Antibody Fv designs against a phage related protein from Hyphomicrobiales

Target sequence (its residues carry no prefix): MLKIAHLLKIIDAYRIATGLTDSSVSTYVFNSGKRICNLRKGRGIEVKTFNHAFYWFSDHWPEGVQWPSDIPRPSLKEESVPLSTKALKQQHQQPGRVYGTDSRTN

Starting Fv (H: heavy, L: light, each numbered sequentially): VH: QVQLVQSGAEVKKPGSSVKVSCKASGGRLSKSLISWVRQAPGQGLEWMGGIFPMHANTNYAQKFQGRVTITADESTSTAYMELSSLRSEDTAVYYCARLIVLGAYDKYLDVWGQGTMVTVSS VL: QSVLTQPPSVSGAPGQRVTISCTGGNSYIGAVYYVHWYQQLPGAAPKLLIYGNTNRASGVPDRFSGSQSGTSASLAITGLQADDEADYYCQSAGSSGWVLFFGGGTQLTVL

Predicted starting complex, target first:
Amino acid sequence: MLKIAHLLKIIDAYRIATGLTDSSVSTYVFNSGKRICNLRKGRGIEVKTFNHAFYWFSDHWPEGVQWPSDIPRPSLKEESVPLSTKALKQQHQQPGRVYGTDSRTN
Amino acid sequence: QVQLVQSGAEVKKPGSSVKVSCKASGGRLSKSLISWVRQAPGQGLEWMGGIFPMHANTNYAQKFQGRVTITADESTSTAYMELSSLRSEDTAVYYCARLIVLGAYDKYLDVWGQGTMVTVSS
Amino acid sequence: QSVLTQPPSVSGAPGQRVTISCTGGNSYIGAVYYVHWYQQLPGAAPKLLIYGNTNRASGVPDRFSGSQSGTSASLAITGLQADDEADYYCQSAGSSGWVLFFGGGTQLTVL
């Protein structure tokens, strides 16, 4: 199960590779320069926005940069092929918030 | 596999500028981290700067800050390095190379262009 | 003050083993973690040999090997061949941006 700590680890790896600031990455991913700063402060994030971020990083990941090995990388094909949308629609229609509480790095 | 092909040799006068091109093939330039390294005749390698074309963000060595501009054109899969206010000590071979990043202290250049000789003389 | 120090030259006879050292400087950051090695044949661009201290790049024969201990790294070349005559550079990285630090280079002569 993906957690906020996993997303922050992806963000940190992306910043190391690209030299970008939290504010710049936050703007590119979320259209808001403060989202990543708020995540680091322990604020929640809507589940739809959280899931979108993982796909965004997978799709924009630089060549020759290691994706963190303990975090599943979403397939670009997965977003295009649900035969049944009922479970996906319920997830999108009733978004929960995901809160970063665990410092584990697995 | 990614290949980097650079523009040809140039002879420049002091005070002028040079713009070296680096065309990528076999991969997407937009997702490639590109560095520029120079080598004066008979001397070692010196990192100048780099670019991530996807966001056009750059990083320059302090020695070249203010004189170097690195750009990229995704439509032609080409990166550029422009060095201004040329002096005789800027005579060197200029290389572009793809940067691989495995961690904060674990970065290296896996694919190099063939080099572009720039000679600065009056 | 160089970040990475290499001997200016080394030599060996065909079939012999040579090593090239690469040592971190006083104000160095990053040199002790990961060292990479490049071969530059006369008139050619540098070519990656070893990355991450010990990993051979694709197509590099196993007679080339890298090692690291403390503030020092070494490139070992066994079974020397005439075609090994080249300049060899070690390289490390800084923590910020994409800054790379190169050693001064070592000229290998095969006698």

All structures and binding outcomes here are computed predictions; nothing has been measured experimentally.

1. Q: This mutant combines H:H55Y and H:I100L. In CDR-H2, H:His55 hydrogen bonds to Tyr14 and rests against Leu20, Tyr28 and Trp56; in CDR-H3, H:Ile100 lies against Gly64. True or false: compared with the reference (the best design so far, here the start), predicted binding changes very little.
A: False; it deteriorates. H:Tyr55 keeps the hydrogen bond but loses Trp56, H:Leu100 still meets Gly64, and H:Leu33 parts from Pro62. The longer ring may fit less snugly, though either edit could be responsible.

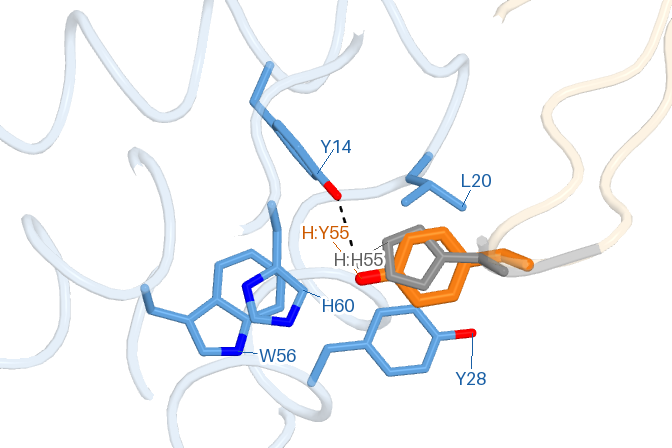
H:H55Y near Tyr14, Leu20, Tyr28 and Trp56, with the old side chain gray, the new one orange and target residues blue. Only one of the repeated predictions is pictured each time, with dashes for its possible hydrogen bonds; the text follows the consensus of the predictions, so the two can differ.

2. Q: H:Asn57 hydrogen bonds to the Thr18 backbone and contacts Leu20. H:Val101 sits against Ala17 and pairs its backbone with that of Gly64. Is predicted binding preserved with H:N57W and H:V101F?
A: No, it is greatly reduced, and the complex cannot be modelled reliably. Both edits put large rings where compact residues meet the target's backbone, so crowding is plausible, but their effects cannot be separated.

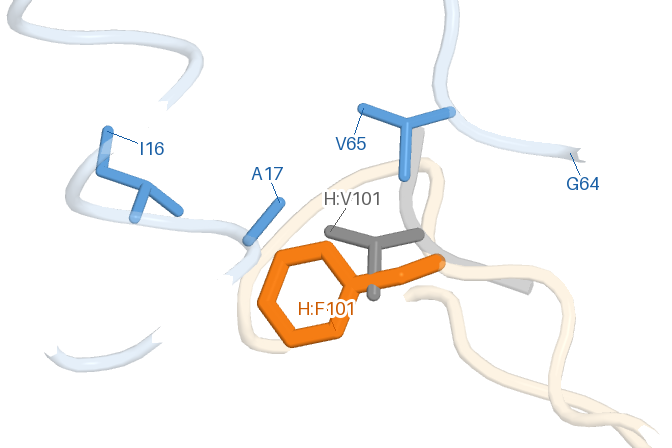
H:V101F beside Ile16, Ala17, Gly64 and Val65.

3. Q: H:V101W alone replaces that valine between Ala17 and Gly64. Choose one label for its predicted effect: beneficial, detrimental, or neutral.
A: Detrimental. H:Trp101 retains the old contacts, reaches Ile16 and Val65, and adds a backbone hydrogen bond with Gln66. These gains do not explain the decline; perhaps accommodating the indole strains a site suited to a small side chain.

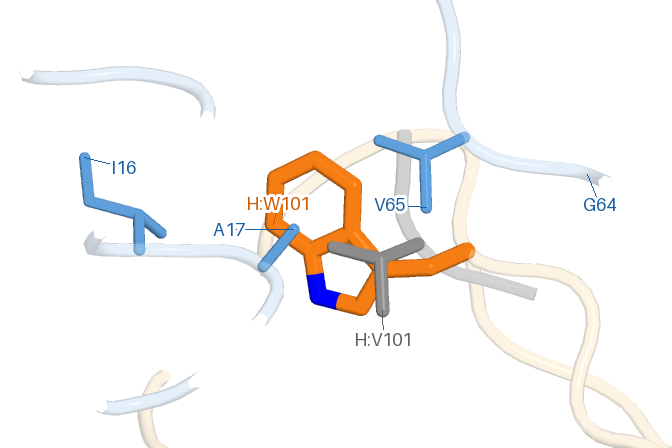
H:V101W with Ile16, Ala17, Gly64 and Val65.

4. Q: H:H55E changes the histidine that bonds to Tyr14 and nestles against Leu20, Tyr28 and Trp56. True or false: modelled binding stays close to that of the reference.
A: False; it deteriorates sharply, with no dependable bound structure. Glutamate can accept hydrogen bonds, but it lacks a ring, and burying its charge among these aromatic and greasy residues is probably costly.

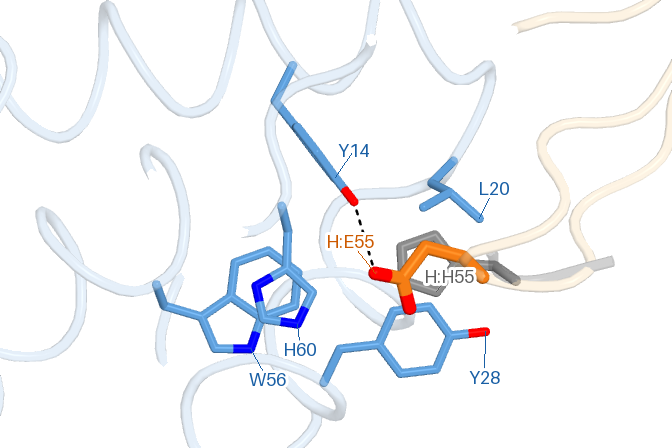
H:H55E among Tyr14, Leu20, Tyr28, Trp56 and His60.

5. Q: In CDR-H1, H:Lys31 hydrogen bonds to the Asp59 backbone and lies along Glu63, with which it also shares a backbone hydrogen bond. Is binding expected to survive H:K31R?
A: Yes, it is essentially preserved. H:Arg31 keeps these contacts and adds a salt bridge to Asp59. Either long, positive side chain seems to suit this acidic patch, and competition from water may leave the extra bridge worth little.

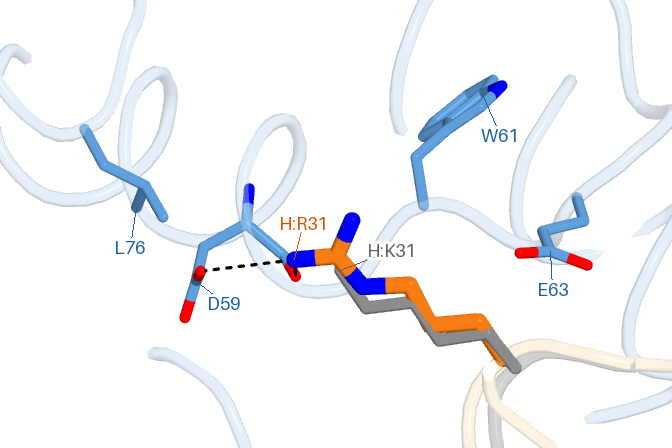
H:K31R near Asp59, Trp61 and Glu63.

6. Q: H:R28K alters a CDR-H1 arginine that only grazes Glu63. Is the predicted effect beneficial, detrimental, or neutral?
A: Neutral. H:Lys28 has no lasting contact with the target. The charge is conserved and the old contact is marginal, so there is probably little to lose.

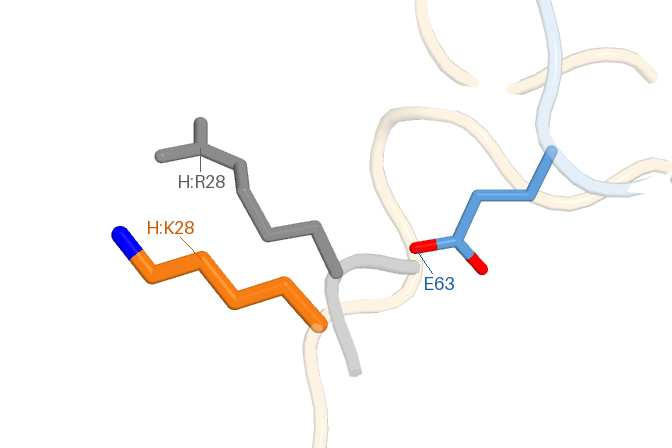
H:R28K and the target's Glu63.

7. Q: H:K31W replaces the lysine bonded to Asp59 and Glu63, while H:L99K replaces a CDR-H3 leucine that brushes Glu63. True or false: together they barely alter computed binding.
A: False; it falls steeply, and the mutant has no trustworthy placement on the target. Tryptophan removes a flexible, positive group from an acidic patch, and H:Lys99 may unsettle the base of its loop. Either or both could be at fault.

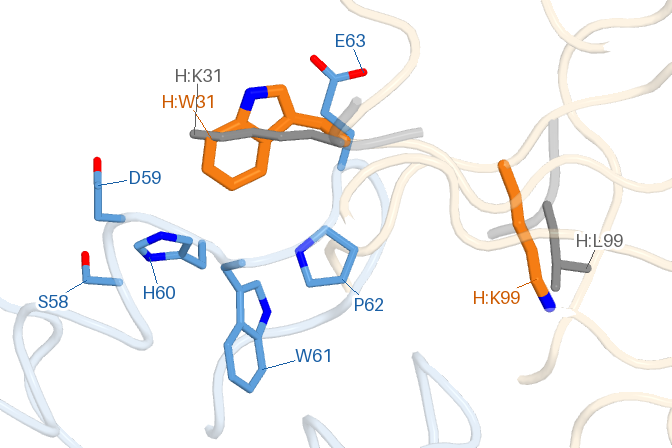
H:K31W and H:L99K laid onto the reference's pose, near Asp59, His60, Pro62 and Glu63.

8. Q: H:K31I changes only the lysine that reaches the Asp59 backbone and runs beside Glu63. Is predicted binding preserved?
A: No, it's reduced. H:Ile31 keeps the backbone bond with Glu63 and leans on His60 and Glu63, but the bond to Asp59 is gone. Since arginine is tolerated, the position likely needs a long, positive hydrogen bond donor.

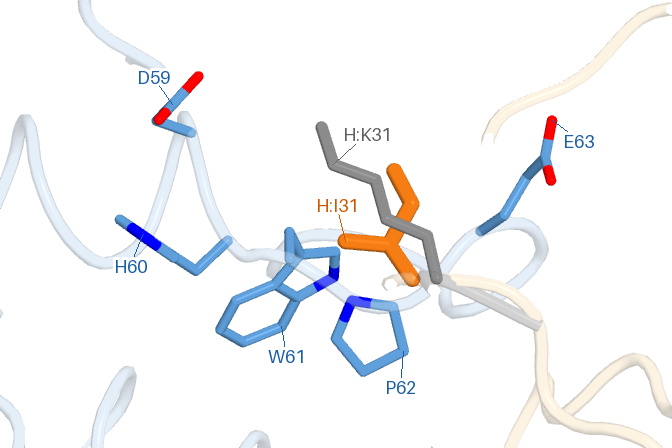
H:K31I alongside Asp59, His60, Pro62 and Glu63.

9. Q: In CDR-H3, H:Leu102 lightly touches Gly64 and H:Gly103 skims Ile16. Choose one label for the modelled effect of H:L102I with H:G103P: beneficial, detrimental, or neutral.
A: Detrimental. H:Ile102 just reaches Gly64 and Gln66, and H:Pro103 just reaches Gln66. Such faint contacts explain little. Proline and β-branched isoleucine both restrict the backbone, so the loop may adopt its bound shape less easily.

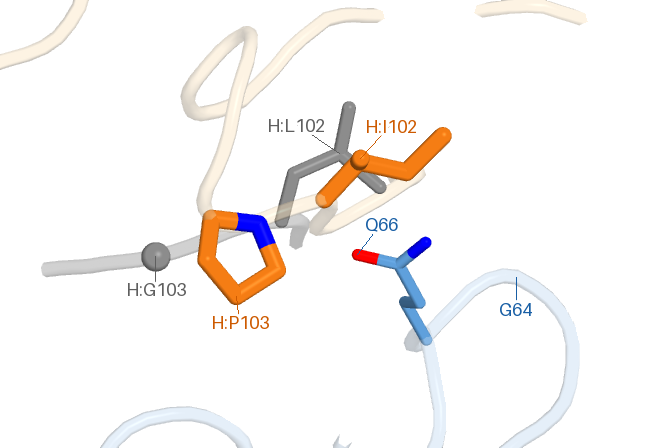
H:L102I and H:G103P near Gly64 and Gln66.

10. Q: This mutant pairs L:N55E with L:W98M. L:Asn55, in CDR-L2, has no persistent target contact; L:Trp98, in CDR-L3, hydrogen bonds to the Ala17 backbone and presses on Thr18. True or false: predicted binding changes very little.
A: False; it improves greatly, and this mutant becomes the reference. L:Glu55 remains out of contact, and L:Met98 only grazes Ala17 and Thr18. New packing joins H:Leu33 to Ala17, H:His55 to Tyr14 and H:Val101 to Val65, while Glu63 loses its hydrogen bond with H:Ser32 and its salt bridge with H:Arg98. Removing the bulky indole may let the heavy chain settle closer, but neither edit is tested alone.

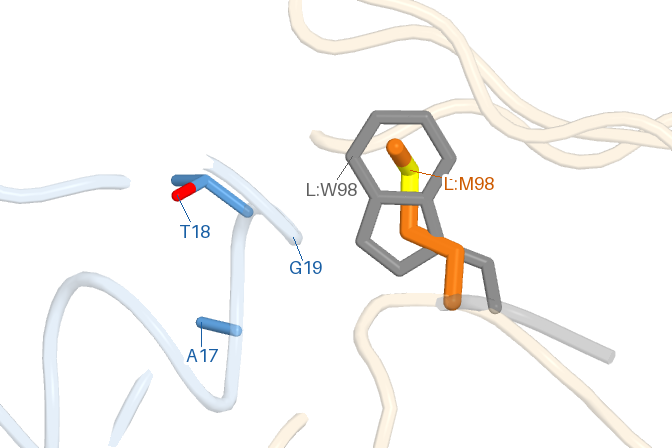
L:W98M next to Ala17, Thr18 and Gly19.

11. Q: H:Leu33, in CDR-H1, now fits against Ala17 and Pro62, and L:Ser95, in CDR-L3, brushes Ile16. Is modelled binding preserved with H:L33F and L:S95N?
A: No, it drops heavily, and no convincing complex emerges. Phenylalanine may be too large for the space between Ala17 and Pro62, although the asparagine could also contribute.

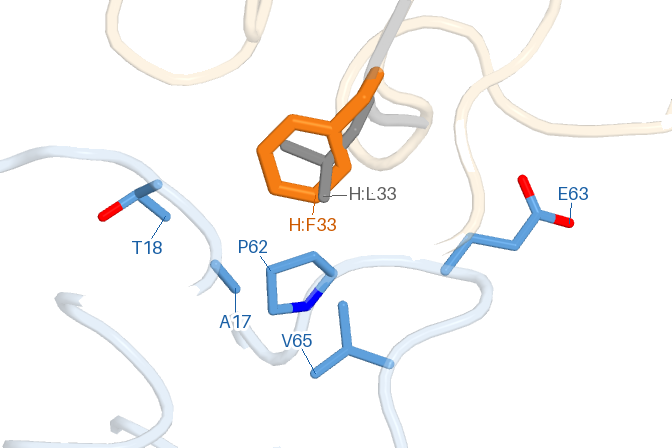
H:L33F with Ala17, Thr18, Pro62 and Val65.

12. Q: L:S96I replaces a CDR-L3 serine that makes no regular contact with the target. Is it predicted to be beneficial, detrimental, or neutral?
A: Beneficial, and the edit joins the reference. L:Ile96 settles against Ile16. It probably helps by covering an exposed hydrophobic side chain on the target's helix, which serine is too short and polar to do.

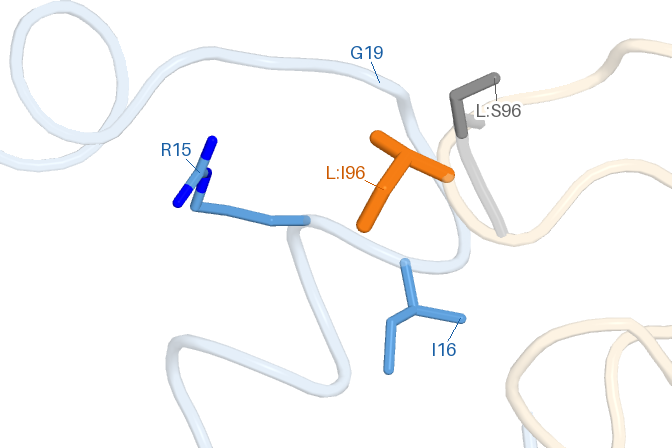
L:S96I near Arg15, Ile16 and Gly19.

13. Q: H:S32L changes a CDR-H1 serine that now makes only glancing contact with Glu63. True or false: computed binding is much the same as for the reference.
A: False; it improves, and the edit is carried forward. H:Leu32 lies against Glu63, and H:Phe52 gains contact with Tyr14. Glutamate has a nonpolar stem that leucine may cover, and with the serine's hydrogen bond already gone, little is given up.

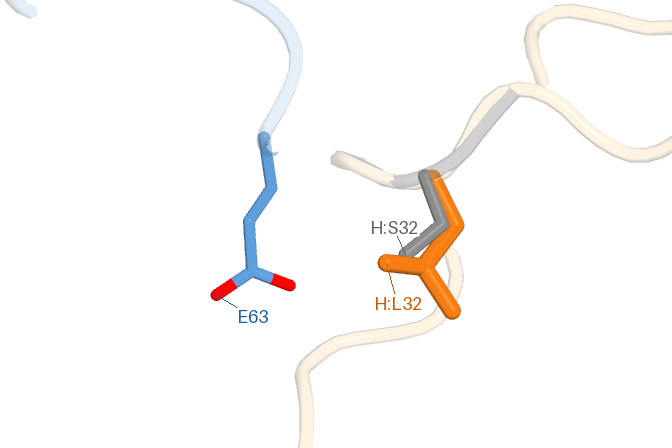
H:S32L beside Glu63.

14. Q: H:L33Q puts an amide in place of the leucine between Ala17 and Pro62. Is predicted binding preserved?
A: No, it's reduced. H:Gln33 still meets Pro62 but trades its packing against Ala17 for a hydrogen bond to that residue's backbone, and H:Phe52 loses Tyr14. The bond apparently does not repay placing a polar group in a hydrophobic spot.

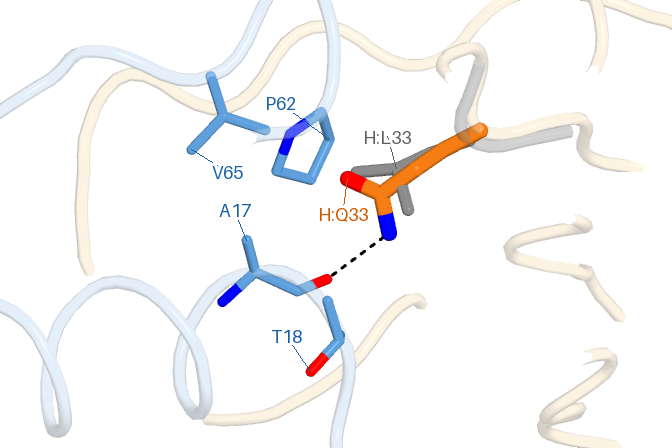
H:L33Q among Ala17, Thr18, Pro62 and Val65.

15. Q: H:Gly27, in CDR-H1, is just within reach of Glu63. Choose one label for the expected effect of H:G27T: beneficial, detrimental, or neutral.
A: Neutral, so the reference keeps glycine. H:Thr27 hydrogen bonds to Glu63 and rests against it. A bond at the rim of the interface may simply replace one to water.

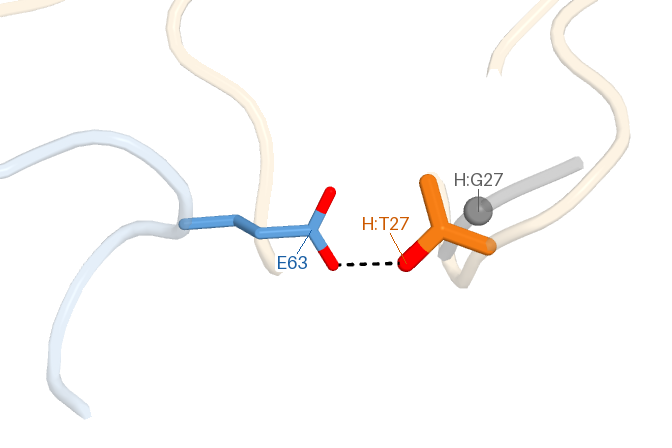
H:G27T next to Glu63.

16. Q: H:A104M lengthens a CDR-H3 alanine that sits against Ile16. True or false: predicted binding changes very little.
A: True, and the alanine stays. H:Met104 contacts the same Ile16 and finds no new partner, which suggests that a methyl group already does the useful work here.

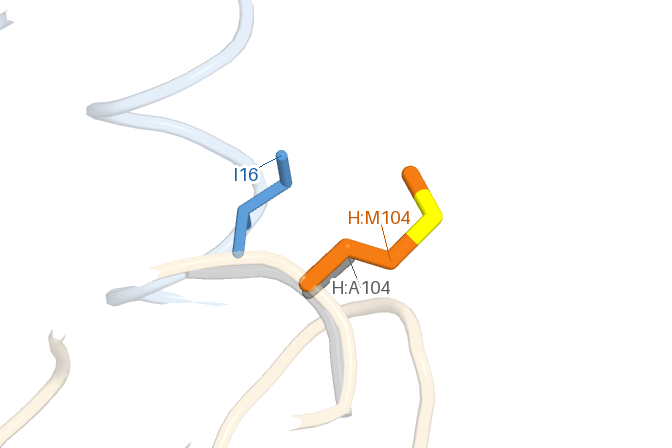
H:A104M and the target's Ile16.

17. Q: H:Val101 now contacts Ala17 and Val65 and forms backbone hydrogen bonds with Gly64 and Gln66. Is modelled binding preserved with H:V101F alone?
A: No, it is greatly reduced, with no reliable bound arrangement. On this reference, the phenylalanine is enough to do the damage. Both aromatics tried here fare worse than valine, suggesting limited room, though size alone cannot explain why the larger tryptophan is penalized less in its earlier setting.

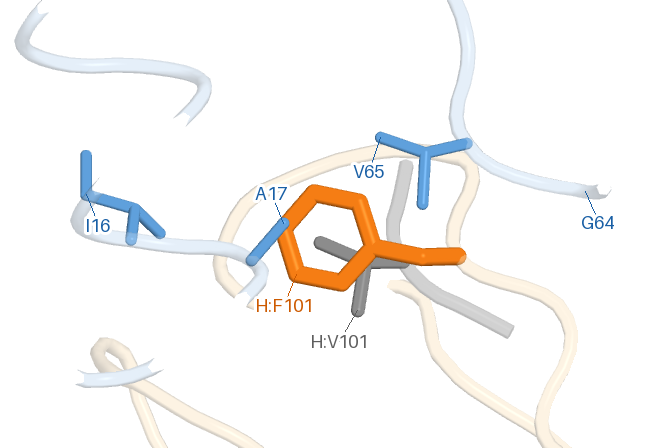
H:V101F near Ile16, Ala17, Gly64 and Val65.

The best design overall is mutant 13, carrying H:S32L, L:N55E, L:S96I and L:W98M. It is predicted to bind far better than the start, with a confidently modelled interface.

Final sequence: VH: QVQLVQSGAEVKKPGSSVKVSCKASGGRLSKLLISWVRQAPGQGLEWMGGIFPMHANTNYAQKFQGRVTITADESTSTAYMELSSLRSEDTAVYYCARLIVLGAYDKYLDVWGQGTMVTVSS VL: QSVLTQPPSVSGAPGQRVTISCTGGNSYIGAVYYVHWYQQLPGAAPKLLIYGNTERASGVPDRFSGSQSGTSASLAITGLQADDEADYYCQSAGSIGMVLFFGGGTQLTVL

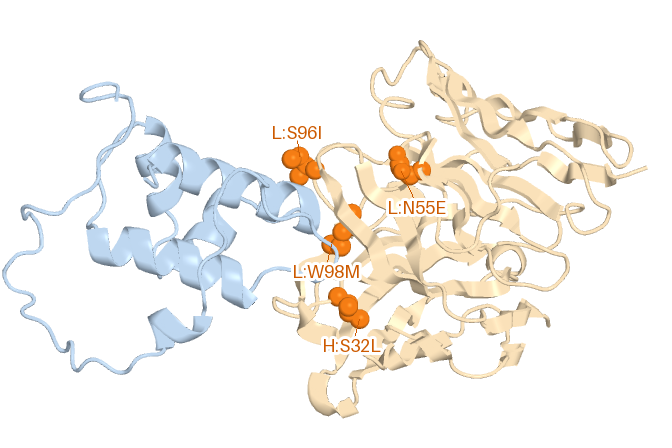
The whole final complex, with the target pale blue, the binder pale orange and side chains that differ from the start as orange spheres.

The predictions favor a binder that covers both the helix from Tyr14 to Thr18 and the stretch from Asp59 to Gln66, mostly with its heavy chain. Between these regions they favor modest aliphatic side chains: H:Leu33 against Ala17 and Pro62, and H:Val101 against Ala17 and Val65, its backbone bonded to Gly64 and Gln66. The patch of Tyr14, Leu20, Tyr28 and Trp56 appears to want a compact ring that can hydrogen bond, as H:His55 provides. Nearby, H:Phe52 covers Tyr14, Thr18 and Pro62, and H:Asn57 bonds to the Thr18 backbone.

At the acidic Asp59 and Glu63, the models favor lysine or arginine at H:31 and leucine at H:32, and the final design again shows H:Arg98 bridging to Glu63. Ile16 rewards hydrophobic cover from L:Ile96, while alanine suffices at H:104. Methionine at L:98 with glutamate at L:55 is favored as a pair.

The predictions argue against aromatics at H:101, glutamate at H:55, glutamine at H:33 and isoleucine at H:31. Tyrosine at H:55, tryptophan at H:31 or H:57, phenylalanine at H:33 and proline at H:103 are suspect, though tested only alongside other edits. Extra polar bonds at the rim bring no clear predicted gain; a close fit appears to matter more.